The target is 2-C-methyl-D-erythritol 4-phosphate cytidylyltransferase from Actinomycetes, and the binder is a nanobody, with each chain numbered sequentially from its first residue.

Target sequence: MSSQSEPCAVLTAAGSGSRLGCECPKALVELSGRPLVWWAARGLRAGGVGSIVVTAPASSIEEFRRALADIDDLGVVAGSDHSRQESVALGLAALGERNAAAIVLVHDAARPLTPSQVTARVIDAVRGGAGAVIPVLPVTDTLKTVGPSGAVTGTPRRSNTVAVQTPQGFRWELLMRAHEAGASLGAKEATSATDDAGLVEAIGAAVQTVAGDERSLKVTRPLDLALAQLLAAEEMSASSASARSRGEGSDRLRAP

Starting nanobody sequence: QVQLVESGGGVVQTGDSLMLSCTVSGHTSSIYLMGWFRQTPRKQREFVAAILWSTSYAIYGNSVKGRFTVSRDNAKNMVYLRMNSLKPEDTAVYFCAVLRNPEYSPSSSDGYAYWGQGTQVTVSS

Every structure and every effect on binding described here is computed from models, and none has been tested in the laboratory.

The first candidate carries three mutations to the starting nanobody, which serves as the first reference: L to N at position 52, S to N at position 56 and E to K at position 103. It is predicted to bind much worse, and the reference stays as it was. In the reference, the binder's L52, in CDR2, rests against the target's helix residue A93, while S56, in the same loop, makes only slight contact with E180. E103, in CDR3, packs against I61 and forms a salt bridge with R65. The candidate's model is too uncertain to show what replaces these contacts. Placing K103 near the positively charged R65 may cause repulsion, but the three mutations cannot be separated.

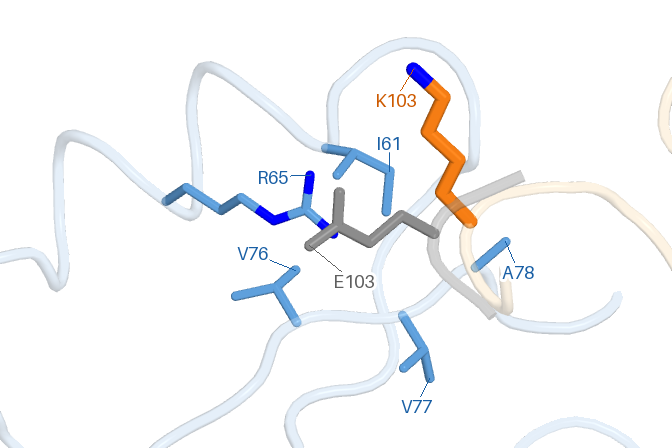
Close-up of E to K at position 103, with the old side chain in gray, the new one in orange and target residues I61, R65, V76, V77 and A78 in blue. Dashes in these pictures mark polar contacts in a single prediction; the text counts only contacts that most of the models share.

The next candidate combines S to F at position 54, P to G at position 102 and Y to F at position 104. The calculation strongly disfavors it, and the starting nanobody remains the reference. S54, in CDR2, has no lasting contact with the target. In CDR3, P102 packs on V77, in a target strand, and its backbone hydrogen-bonds with the backbone of A78, while Y104 only grazes A78. None of the new side chains can be placed reliably. Glycine has no side chain to cover V77, which may contribute to the loss, though F54 and F104 changed at the same time.

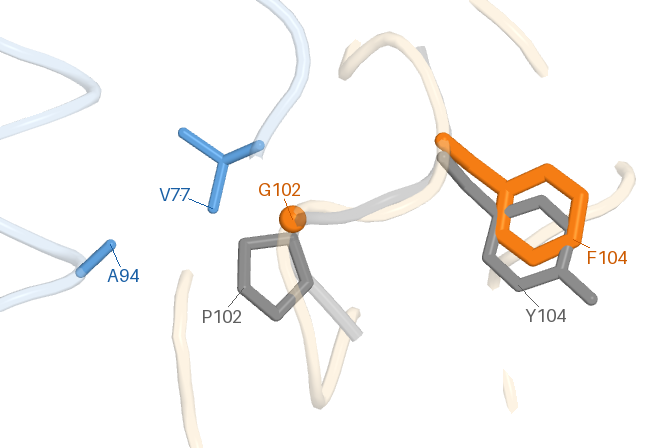
Close-up of P to G at position 102 and Y to F at position 104, with target residues V77 and A94.

A single mutation follows, S to K at position 56. This candidate is predicted to bind better and becomes the new reference. The small S56, in CDR2, had only slight contact with the target's helix residue E180. K56 packs against E180 and forms a salt bridge with it. The likely benefit is reach: a longer side chain can cover a residue that serine hardly meets, and its positive charge suits the acidic E180.

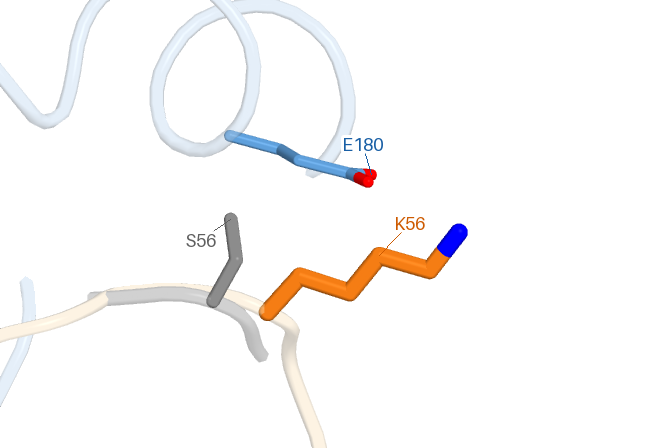
Close-up of S to K at position 56, with target residue E180.

With K56 in place, the next candidate tests E to Q at position 103. It is predicted to bind worse, so the reference keeps E103. In the current reference model, E103 packs on I61, and the salt bridge to R65 seen in the starting model is not among its contacts. Q103 loses the packing on I61 and hydrogen-bonds to R65 instead. Glutamine is close to glutamate in size but neutral, so the probable cost is the loss of a negative charge near a positive one.

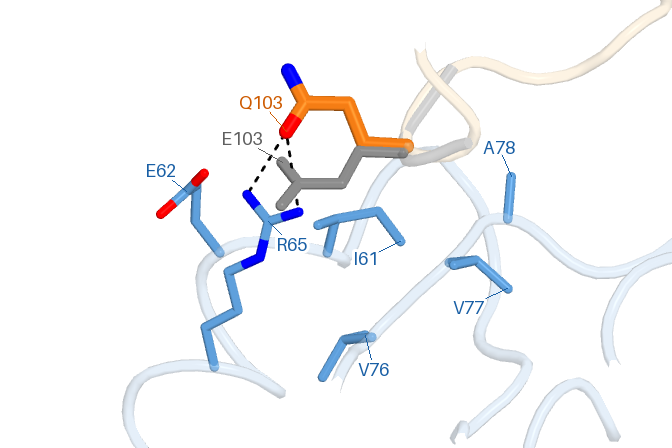
Close-up of E to Q at position 103, with target residues I61, E62, R65, V76, V77 and A78.

In CDR1, the next mutation is L to F at position 33. The calculation strongly disfavors it, and the reference does not change. L33 makes only marginal contact with L90, on a target helix, so there is little direct interaction to lose. Where F33 would settle is unclear from the model. Phenylalanine is bulkier than leucine, and the position may lack room for it, but the visible contacts do not by themselves explain so large a drop.

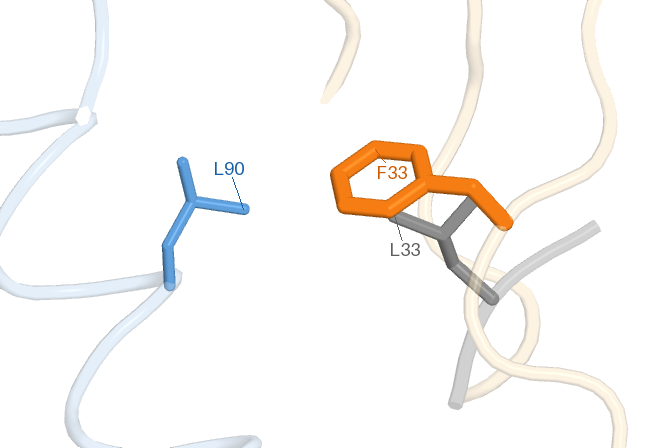
Close-up of L to F at position 33, with target residue L90.

One residue earlier in the same loop, the mutation is Y to E at position 32. The candidate is predicted to bind much worse and is set aside. In the reference, the side chain of Y32 hydrogen-bonds to the backbone of L90, and the residue packs on A93 and A94, two small nonpolar residues of the target. No dependable arrangement emerges for E32. The exchange removes an aromatic ring from a nonpolar patch and puts a negative charge there, a plausible reason for the loss.

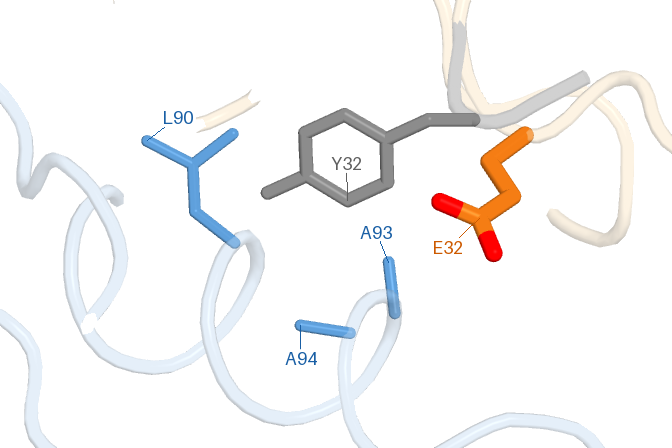
Close-up of Y to E at position 32, with the variant laid onto the earlier design's pose and target residues L90, A93 and A94.

The next candidate returns to CDR3 with P to I at position 102. It is strongly disfavored by the calculation, and P102 is retained. That proline packs on V77 and A94 while sharing a backbone-to-backbone hydrogen bond with A78. The contacts of I102 cannot be read with confidence. Isoleucine is also nonpolar, so greasiness alone does not seem to be enough here. Proline's rigid ring may be what matters, since isoleucine is more flexible.

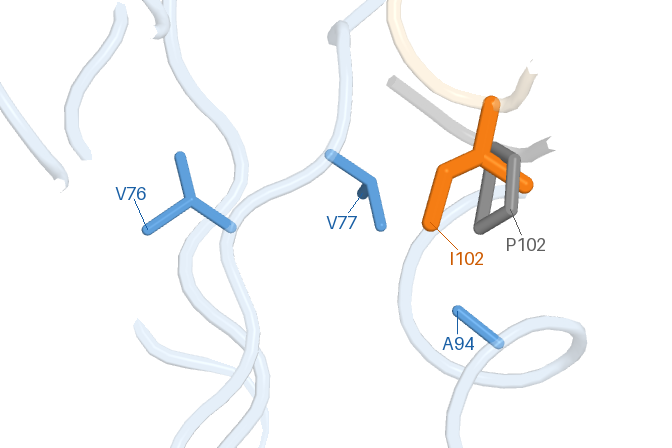
Close-up of P to I at position 102, with target residues V76, V77 and A94.

Proline is the incoming residue in the next candidate, I to P at position 59. Its predicted binding is much worse than the reference's, and I59 stays. I59 lies in CDR2 and packs on E86, a residue of a target helix; here the contact is with the nonpolar part of the glutamate rather than its charge. The new interface is not resolved well enough to describe. Proline has a smaller nonpolar side chain than isoleucine, and this could leave the surface less well filled.

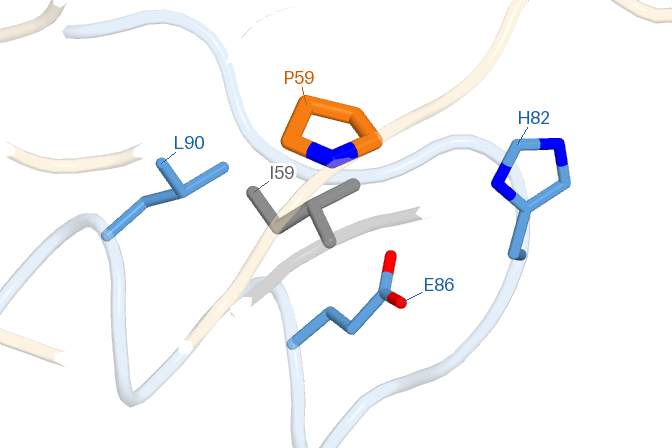
Close-up of I to P at position 59, with target residues H82, E86 and L90.

Three mutations arrive together in the next candidate: Y to G at position 32, Y to R at position 57 and I to L at position 59. Again the prediction is much worse binding, and none of them is carried forward. Y32 contributes its hydrogen bond to the backbone of L90 and its packing on A93 and A94. Y57, in CDR2, spreads over E86, A89, H179 and A183, and I59 packs on E86. The variant's placement is uncertain at all three positions. Losing two aromatic side chains may well hurt, but the trial cannot show how much each mutation costs, or whether L59 would be acceptable alone.

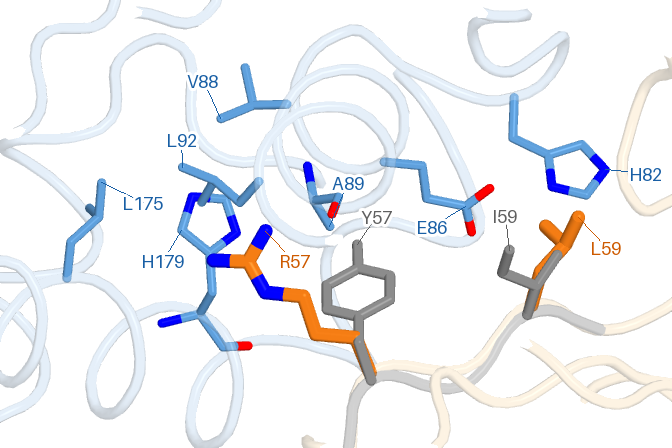
Close-up of Y to R at position 57 and I to L at position 59, with the variant laid onto the earlier design's pose and target residues H82, E86, V88, A89, L92, L175 and H179.

A more conservative mutation at the same CDR2 position is I to V at 59. It too is predicted to bind much worse, leaving the reference intact. This time the new side chain is placed clearly, and V59 still packs on E86, just as I59 does. The contacts therefore do not account for the size of the drop. Valine is one carbon shorter than isoleucine, so a slightly less filled surface is possible, but that remains a guess.

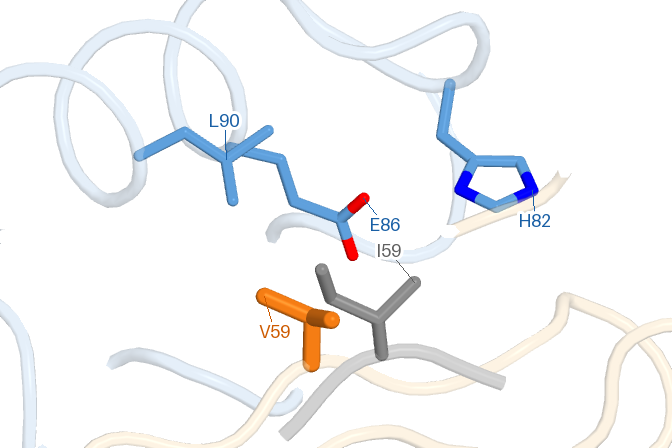
Close-up of I to V at position 59, with target residues H82, E86 and L90.

The next candidate joins M to V at position 34, T to M at position 55 and E to Q at position 103. It is predicted to bind much better and becomes the new reference, now carrying V34, M55, K56 and Q103. Position 34, in CDR1, has no lasting target contact before or after. In CDR2, T55 had only brushed M176, whereas M55 packs on A89, L92, M176 and E180. Q103 gives up the contact of E103 with I61, but hydrogen-bonds to R65 and packs on it. The backbone of K56 also gains a hydrogen bond to E180. The larger nonpolar surface of M55 is a reasonable candidate for the gain, yet the three mutations were not tested apart. Q103 alone was disfavored in the earlier reference, so its share here is open.

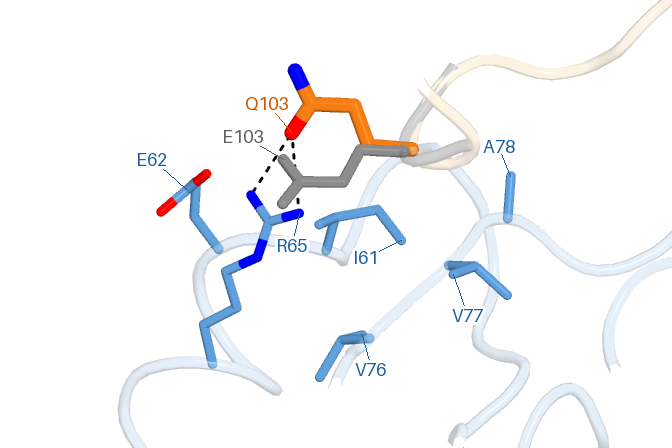
Close-up of E to Q at position 103, with target residues I61, E62, R65, V76, V77 and A78.

Against this new reference, a candidate brings together Y to R at position 32, S to G at position 54 and Y to F at position 104. The calculation disfavors it strongly, and the reference holds. R32 hydrogen-bonds to the backbone of A93 and packs on G96, but the tyrosine's hydrogen bond to the backbone of L90 and its packing on A93 and A94 are gone. G54 loses the faint contacts of S54 with A93 and M176, while F104 touches A78 as lightly as Y104 did. Elsewhere, M55 no longer packs on E180, nor P102 on A94. Loss of the aromatic ring at position 32 is a likely factor, though not an isolated one.

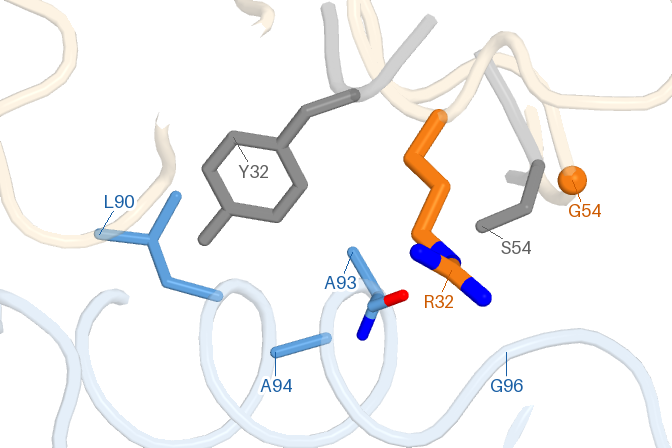
Close-up of Y to R at position 32 and S to G at position 54, with target residues L90, A93, A94 and G96.

Position 56 is revisited with K to M. The candidate is predicted to bind about as well as the reference, which is kept. K56 packs on E180 and its backbone hydrogen-bonds to the same residue; M56 does both as well. Methionine has no charge but is similarly long, which suggests that reach matters more than charge at this position, at least beside M55.

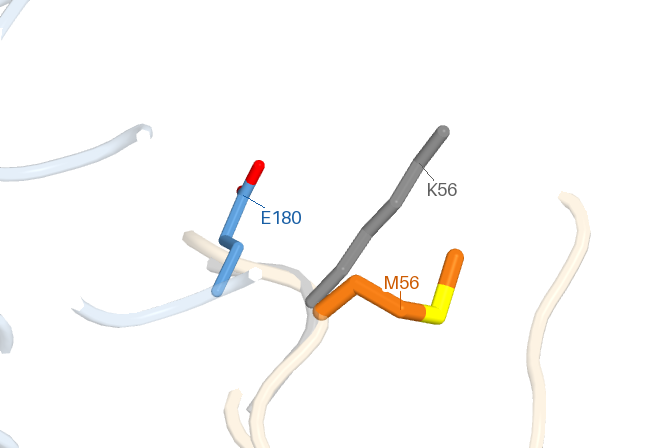
Close-up of K to M at position 56, with target residue E180.

The last candidate combines L to P at position 33, P to V at position 102 and S to T at position 105. It is predicted to bind much worse, and the reference is unchanged. L33 touches L90 only lightly, and S105, in CDR3, does the same with A58 and A78. P102 has the more substantial role, packing on V77 and A94 and pairing with the backbone of A78. The replacements have no trustworthy placement. Valine lacks proline's rigid ring, which may be part of the problem, but the blame cannot be divided among the three.

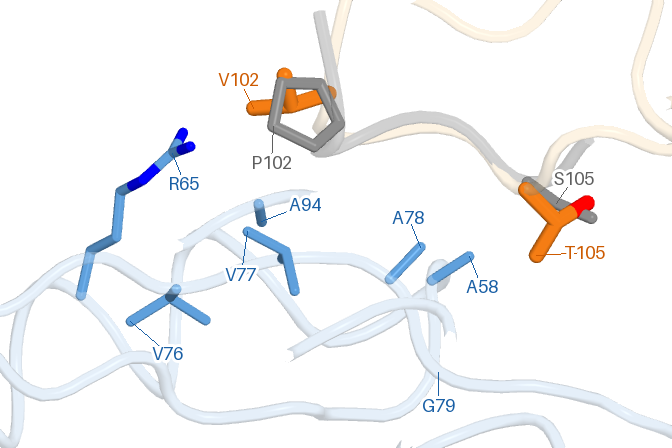
Close-up of P to V at position 102 and S to T at position 105, with the variant laid onto the earlier design's pose and target residues A58, R65, V76, V77, A78, G79 and A94.

The best design overall is therefore the reference carrying V34, M55, K56 and Q103, which is predicted to bind much better than the starting nanobody.

Final nanobody sequence: QVQLVESGGGVVQTGDSLMLSCTVSGHTSSIYLVGWFRQTPRKQREFVAAILWSMKYAIYGNSVKGRFTVSRDNAKNMVYLRMNSLKPEDTAVYFCAVLRNPQYSPSSSDGYAYWGQGTQVTVSS

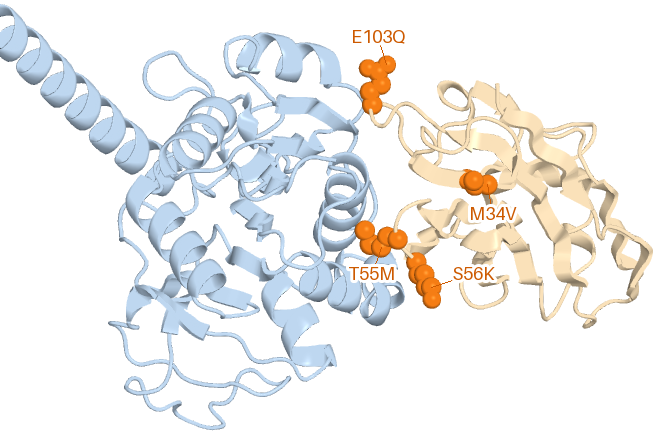
The whole final complex, with the target in pale blue, the binder in pale orange and the side chains that differ from the start shown as orange spheres.

Taken together, the predictions favor a binder that covers the target's helices with well-fitted, mostly nonpolar side chains and anchors one edge through CDR3. At position 32 they favor tyrosine, whose ring lies on A93 and A94 and whose side chain hydrogen-bonds to the backbone of L90. Glutamate alone is strongly disfavored there, and glycine and arginine appear only in combinations that fare badly. At position 59, isoleucine is the clear preference: valine and proline each cost a great deal alone, and leucine was never tested by itself. Position 102 favors proline against V77 and A94. Isoleucine fails there alone, as do combinations containing glycine or valine.

Around E180, the favored side chains are long. Lysine improves on serine at position 56, and methionine then matches lysine. Methionine at position 55 adds broad nonpolar contact with A89, L92 and M176 and appears in the best design, though its own contribution is unproven. The nonpolar L52, packing on A89 and A93, and the aromatic Y57 are sensible to keep, but their replacements, asparagine and arginine, were tried only in company.

Near R65, position 103 calls for a side chain that can pair with a positive charge. Glutamate beats glutamine when that is the only difference, yet glutamine sits well in the best design; lysine is a poor bet on charge grounds, although it was not tested alone. Finally, light contact does not mean freedom to change: L33 barely meets the target, and phenylalanine there is still strongly disfavored.